The starting design is a 63-residue minibinder that rests against uteroglobin from toothed whales (Odontoceti), mainly through its first two helices, with a little contact from the third. Nothing here has been measured: structures and effects alike come from computational prediction.

Target sequence: EKLATTQKTRAWIHTLSLFCAPGSTEVCLNFLHVIENLFMGTLPSYEAALEPFSPEEDMKNAGAQLKILVDTLPQKAQDSMITLTVHDKIIQSPHCA

Starting binder sequence: SAARQLMRMSKQRILNARRVLKENVSKSTERRTIRALARFLILMIVRVGGSRREAEEIIRQAQ

The predicted pose of the binder on its target:
Amino acid sequence: EKLATTQKTRAWIHTLSLFCAPGSTEVCLNFLHVIENLFMGTLPSYEAALEPFSPEEDMKNAGAQLKILVDTLPQKAQDSMITLTVHDKIIQSPHCA
Amino acid sequence: SAARQLMRMSKQRILNARRVLKENVSKSTERRTIRALARFLILMIVRVGGSRREAEEIIRQAQ
Repeated sequence: EKLATTQKTRAWIHTLSLFCAPGSTEVCLNFLHVIENLFMGTLPSYEAALEPFSPEEDMKNAGAQLKILVDTLPQKAQDSMITLTVHDKIIQSPHCA
Repeated sequence: SAARQLMRMSKQRILNARRVLKENVSKSTERRTIRALARFLILMIVRVGGSRREAEEIIRQAQ
């Protein structure tokens, strides 16, 4: 479990690097905007945050499913997910800052 | 931005956040949320020109 948690963290950091590579600051900022709306926004504001990605129906549906699940979580769990997401995915990418 | 304001977190806060999440979310809910997140992230990676195969492997390792 300890080892699997470390591997999950490294995999999420690598996933963030796909969005936050040098020369792709706009994509990184758009991705961060989506993450902010996932946890702090409404379903309509979250769906609006997706529009810069020109999402297809499968992506819209996957995004909506995720937002609905996140919205059903207790507030403490949502706060913890924001903390983990920001630390593991955003803070390790200096190109967004 | 809100993301930048959250940048400076201690190791202790991260460990506490993981503990709080596990104490407040059932295993089945955690599993469903991770699957939904993984599917969403794979589709986003493909949308920005990334490799679907590579994205699926990365997400598989994270699960």

What happens with Leu21Ile, Ile45Trp and Arg47Tyr? Binder Leu21 touches target Ala77 and Met81, and Ile45 touches target Leu18 and Phe19. Arg47 hydrogen-bonds to the target backbone at Phe53 and Ser54 and forms a salt bridge with Glu56.

The design is predicted to bind more weakly and cannot be placed reliably. The two new rings may crowd the interface, but no single mutation can be blamed.

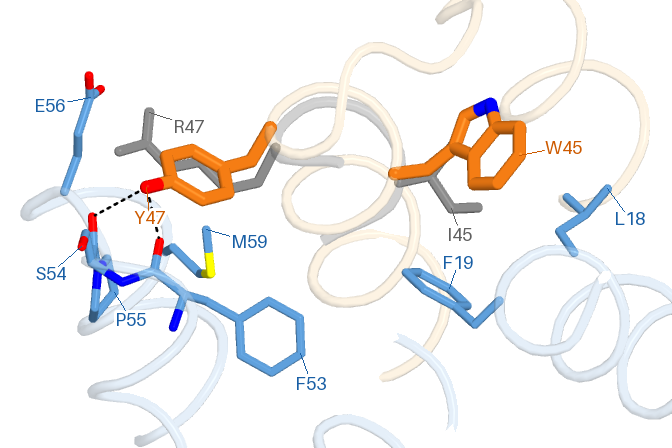
Arg47Tyr and Ile45Trp near target Phe19, Phe53 and Glu56, with old side chains gray, new ones orange and target residues blue. The close-ups each come from a single predicted structure, whose polar contacts are dashed; the discussion ignores those that don't recur across predictions.

How do Ala17Thr, Leu37Ile and Ala62Asp fare? Binder Ala17 meets target Ser80 and Leu84, Leu37 meets target Trp12 and Leu66, and binder Ala62 grazes target Lys8 and Ala11.

They are predicted to be harmful, leaving the binder's position uncertain. Isoleucine branches nearer the backbone than leucine and may fit poorly, though the other mutations could contribute.

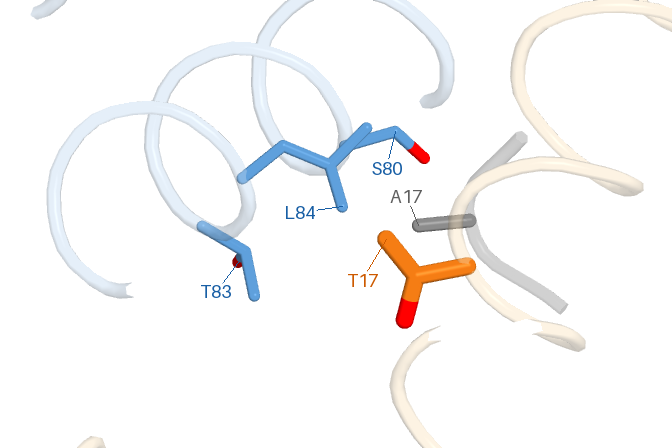
Ala17Thr beside target Ser80, Thr83 and Leu84.

What about Arg8Lys, Ala17Glu and Ala62Val? These replace the same two binder alanines, plus an arginine with no lasting target contact.

This combination is predicted to be neutral. Glu17 hydrogen-bonds to target Ser80 and also reaches Thr83, while binder Arg39 loses target Ala62. Position 17 apparently has room for a larger, polar side chain.

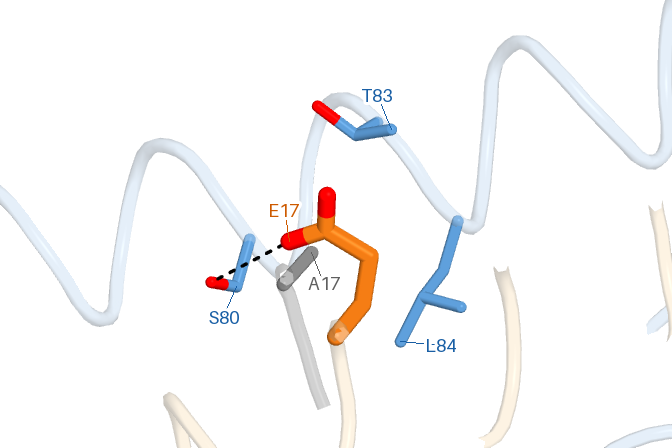
Ala17Glu beside target Ser80, Thr83 and Leu84.

What follows from Ala3His, Asn24His and Ile58Asn? Binder Ala3 has no regular partner, Asn24 skims target Pro74, Lys76 and Ala77, and Ile58 in helix 3 rests on target Ala11 and His14.

The mutations are predicted to be harmless. His24 leans on target Lys76, and Asn58 keeps target His14 but loses Ala11, so small gains and losses may cancel.

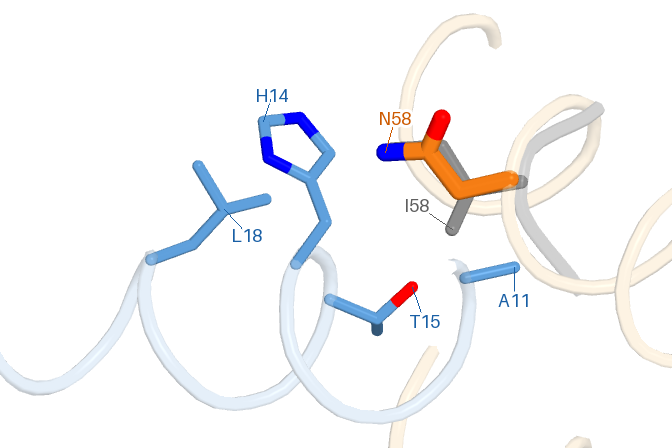
Ile58Asn with target Ala11, His14, Thr15 and Leu18.

How does binding respond to Arg4Glu and Ile58Ala? The first reverses a charge outside the interface, and the second shortens the side chain lying on target Ala11 and His14.

Little change is predicted. Ala58 only brushes target His14 and Thr15, suggesting that this part of helix 3 contributes little.

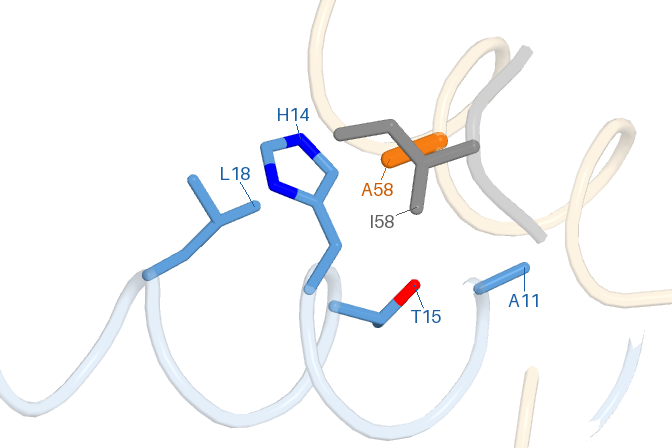
Ile58Ala with target Ala11, His14, Thr15 and Leu18.

What do Thr33Val and Ala36Arg do in helix 2? Binder Thr33 hardly reaches target Leu66 and Leu69, while Ala36 sits on Leu66.

The design is predicted to bind more tightly and replaces the start as the running best. Val33 settles against target Leu69. Arg36 lies along target Gln65, Leu66 and Leu69 and hydrogen-bonds to the Gln65 backbone. Valine and arginine's long carbon stem probably cover these leucines better, although their separate shares are unknown.

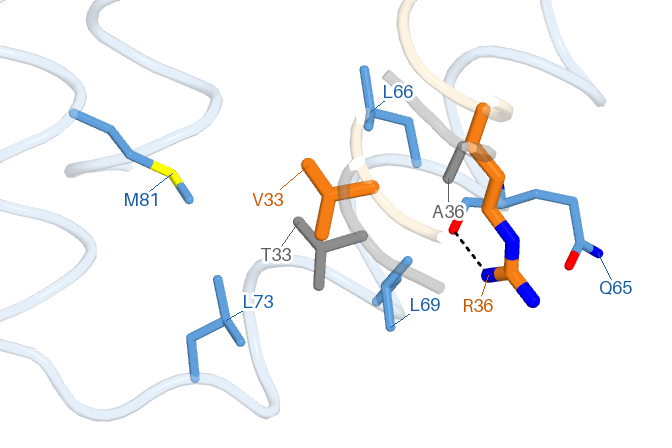
Ala36Arg and Thr33Val near target Gln65, Leu66 and Leu69.

With that pair carried forward, what comes of Val20Ala, Ile34Lys and Ile59Val? Binder Val20 contacts target Lys76 and Ser80, Ile34 contacts target Trp12, and Ile59 contacts target Thr15.

The predicted effect is neutral. Ala20 only grazes target Ser80, and the other two positions lose steady contact, so these interactions seem dispensable.

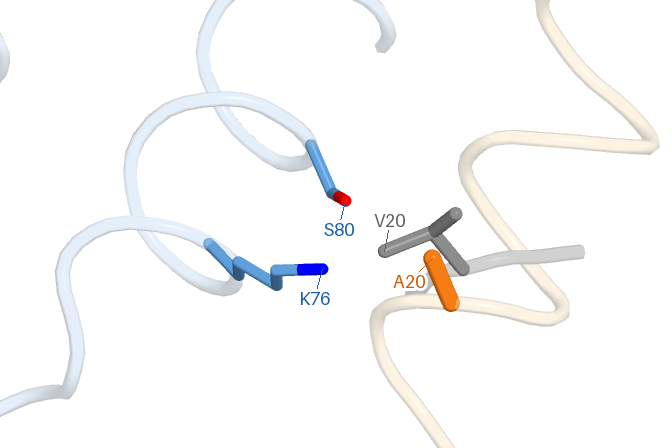
Val20Ala beside target Lys76 and Ser80.

What is the effect of Ser10Trp and Arg32Val? Binder Ser10 just reaches target His87, and Arg32 rests on target Leu69.

Binding is predicted to stay about the same. The binder shifts, bringing its Trp10, Leu6 and Met9 onto target Phe31, while Val32 keeps target Leu69. Lost contacts with target Ser80, Leu84 and Ile91 may offset the new hydrophobic packing.

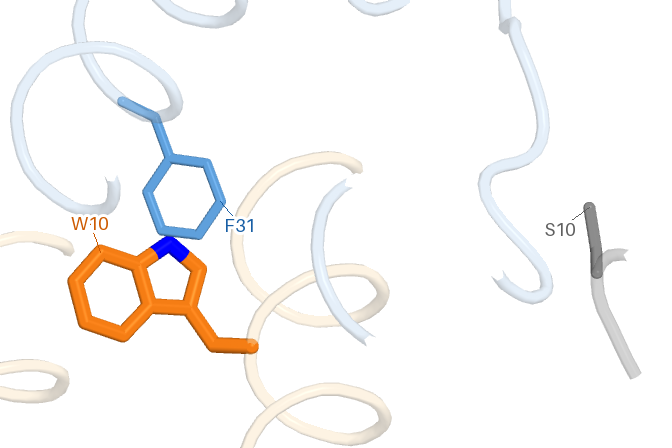
Ser10Trp near target Phe31, with the old binder laid onto the new pose.

Where do Arg39Gln, Ile45Val and Arg47Met lead? Binder Arg39 touches target Ala62, Ile45 touches target Leu18 and Phe19, and Arg47 makes its polar bonds to target Phe53, Ser54 and Glu56.

Together they are predicted to be deleterious. Val45 keeps its partners, but Gln39 loses contact, and Met47 lies on target Phe53 and Met59 without polar bonds. Binder Arg36 also loses its hydrogen bond to the target backbone. These losses may matter collectively rather than singly.

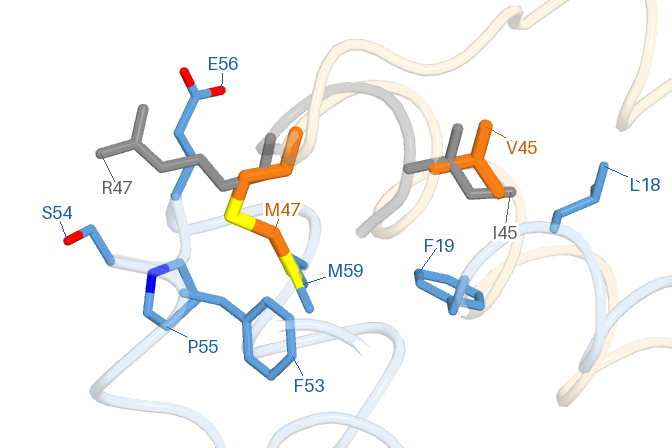
Arg47Met and Ile45Val near target Leu18, Phe19, Phe53 and Glu56.

How do Phe40Tyr and Ile45Val compare with the running best? Binder Phe40 sits among target Val34, Leu50, Met59, Ala62, Gly63 and Leu66, with Ile45 against target Leu18 and Phe19.

Much weaker binding is predicted, and no dependable arrangement emerges. Since Val45 kept its contacts in the previous design, the likelier cause is tyrosine's hydroxyl, which is costly to bury in a nonpolar pocket.

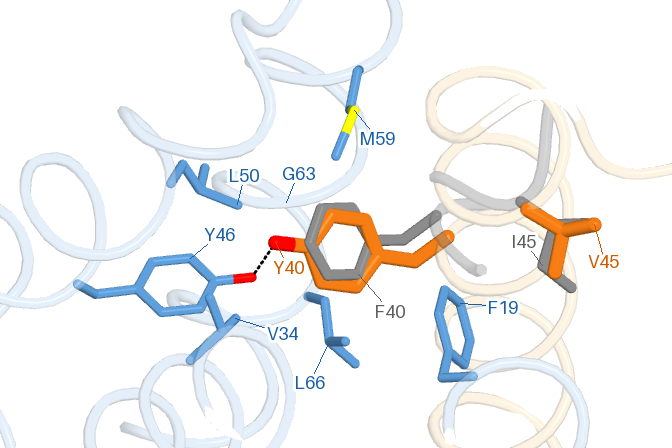
Phe40Tyr and Ile45Val with target Phe19, Val34, Leu50, Met59 and Leu66.

What about Ser10Gln, Ile14Leu and Arg36Lys? Binder Ser10 skims target His87, Ile14 meets target Leu84, and Arg36 spans target Gln65, Leu66 and Leu69.

The set is predicted to be harmless. All three keep their neighbours, and Lys36 hydrogen-bonds to target Gln65. Lysine presumably serves because it too has a long stem ending in a hydrogen-bond donor.

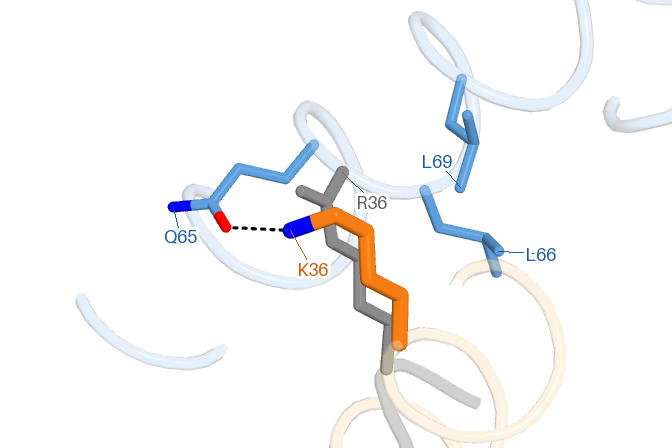
Arg36Lys beside target Gln65, Leu66 and Leu69.

What results from Leu37Lys and Met44Trp? Binder Leu37 contacts target Trp12 and Leu66, while Met44 nestles among target Phe19, Phe31, Phe53 and Met59.

The pair is predicted to be very harmful, and the binder has no trustworthy placement. A charge in hydrophobic surroundings could be responsible, as could a bulky ring replacing flexible methionine.

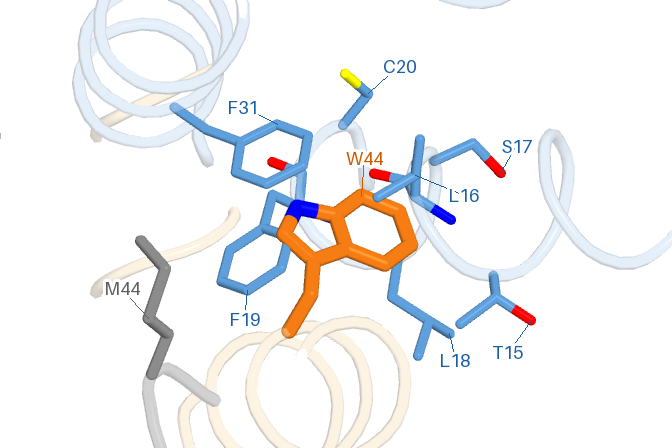
Met44Trp laid onto the earlier design's pose, near target Leu16, Phe19 and Phe31.

How does a design with Arg13Phe, Asn16His and Leu43Tyr fare? Binder Arg13 brushes target Thr83, Asn16 has no steady partner, and Leu43 lies on target Asp58 and Met59.

It is predicted to bind much more tightly and becomes the running best. The binder shifts, with Phe13 on target Ile35 and Phe39, His16 on target Met81, and Tyr43 adding target Ala62 to leucine's contacts. Helix 1 also picks up target Ser24, Val27 and Phe31 while giving up Leu84 and Ile91. Covering this largely hydrophobic patch plausibly explains the gain, but the three mutations share the credit.

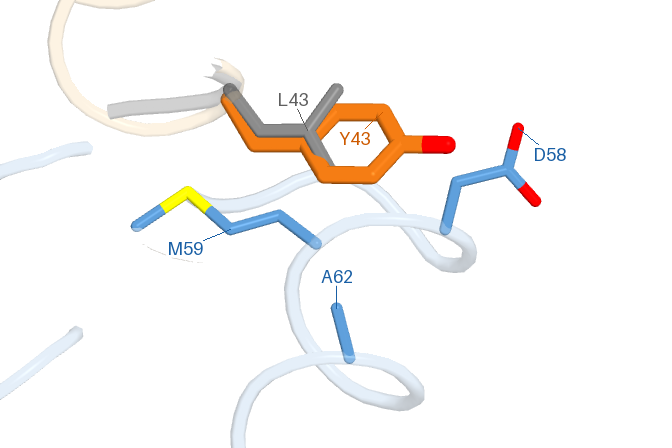
Leu43Tyr beside target Asp58, Met59 and Ala62.

On this new background, what do Leu21Met, Leu37Glu and Arg39Phe do? Binder Leu21 touches target Met81, Leu37 touches target Leu66, and Arg39 grazes target Ala62 and Gln65.

They are predicted to be strongly deleterious, leaving the pose unresolved. Glutamate beside target Leu66 is a likely cause. Every design replacing Leu37 fares worse, though each carries other mutations too.

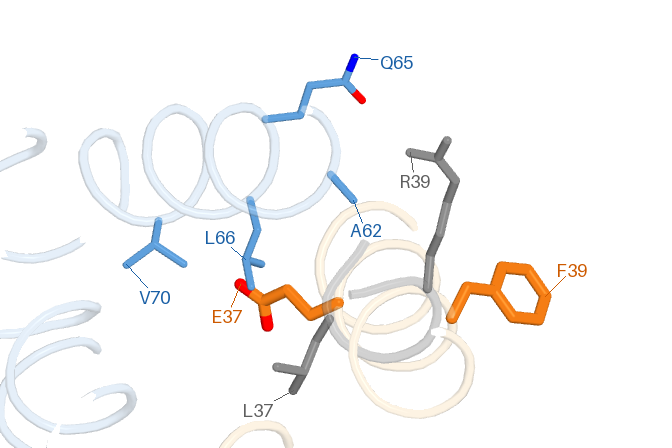
Leu37Glu and Arg39Phe laid onto the earlier design's pose, near target Ala62, Gln65, Leu66 and Val70.

What happens with Ala2Leu, His16Phe and Arg47His? Binder Ala2 meets target Val27, His16 meets target Met81, and Arg47 still bonds to target Phe53, Ser54 and Glu56.

This design is predicted to bind far more weakly. No reliable pose is available to explain why. Histidine may be too short to replace arginine, or the larger helix 1 residues may crowd the target.

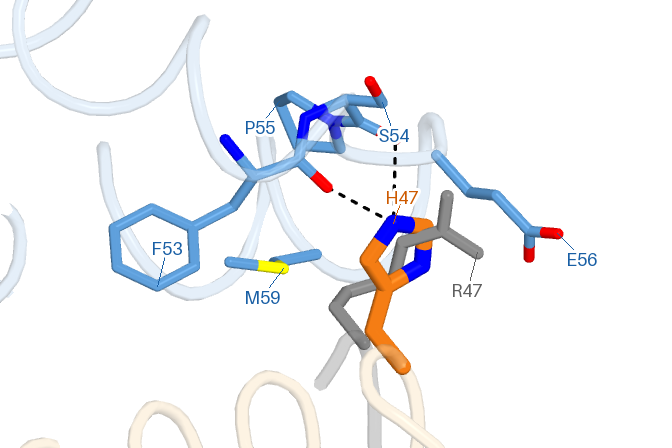
Arg47His near target Phe53, Ser54, Glu56 and Met59.

What is the effect of Asn24Asp and Arg47Met? Binder Asn24 rests on target Ala77, and Arg47 touches target Met59 besides making its polar bonds.

The pair is predicted to be neutral. Asp24 gains a salt bridge to target Lys76 and a hydrogen bond to Ser80. Met47 lies against target Pro55, Glu56 and Met59 without arginine's bonds. Either the new bonds compensate, or methionine's packing suffices here.

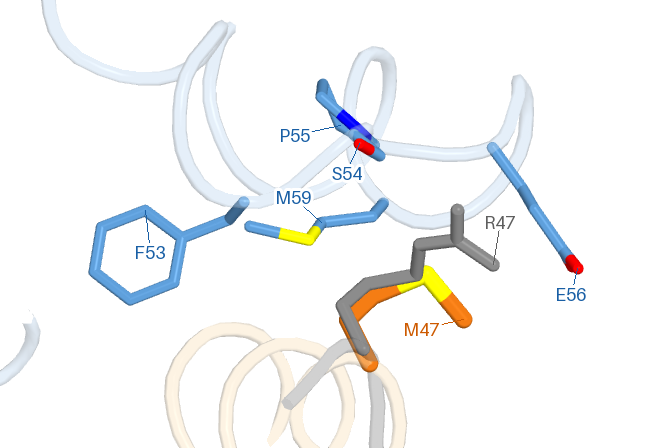
Arg47Met near target Pro55, Glu56 and Met59.

The best design overall carries Thr33Val, Ala36Arg, Arg13Phe, Asn16His and Leu43Tyr, and is predicted to bind much more tightly than the start, with a confidently modelled interface.

Final binder sequence: SAARQLMRMSKQFILHARRVLKENVSKSTERRVIRRLARFLIYMIVRVGGSRREAEEIIRQAQ

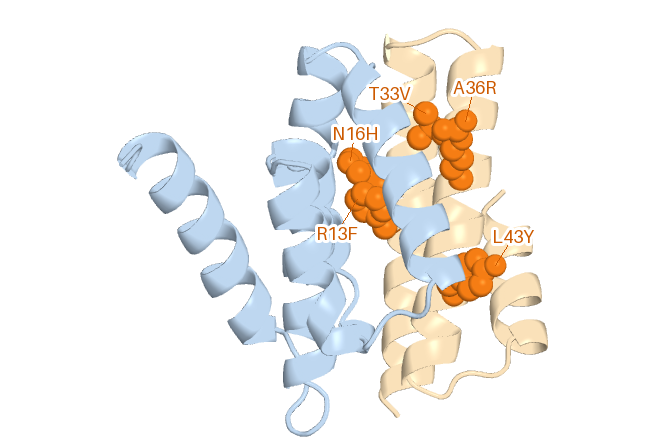
The whole final complex, with the target pale blue, the binder pale orange and side chains that differ from the start as orange spheres.

The predictions favor a hydrophobic core on binder helix 2: Phe40 in the pocket lined by target Val34, Leu50, Met59 and Leu66, flanked by binder Leu37 and flexible Met44. Around it, they favor valine at 33 and arginine or lysine at 36 over target Leu69. Position 47 suits a long, flexible side chain near target Glu56, with arginine the safest choice. Binder Phe13, His16 and Tyr43 are favored as a group, laying rings against target Phe39, Met81 and Met59 respectively. Contacts from helix 3 appear to matter little. The changes to avoid, all inferred from combined mutations, are charge or branching near the backbone at 37, a hydroxyl at 40, bulky rings at 44 or 45, and rings at 47.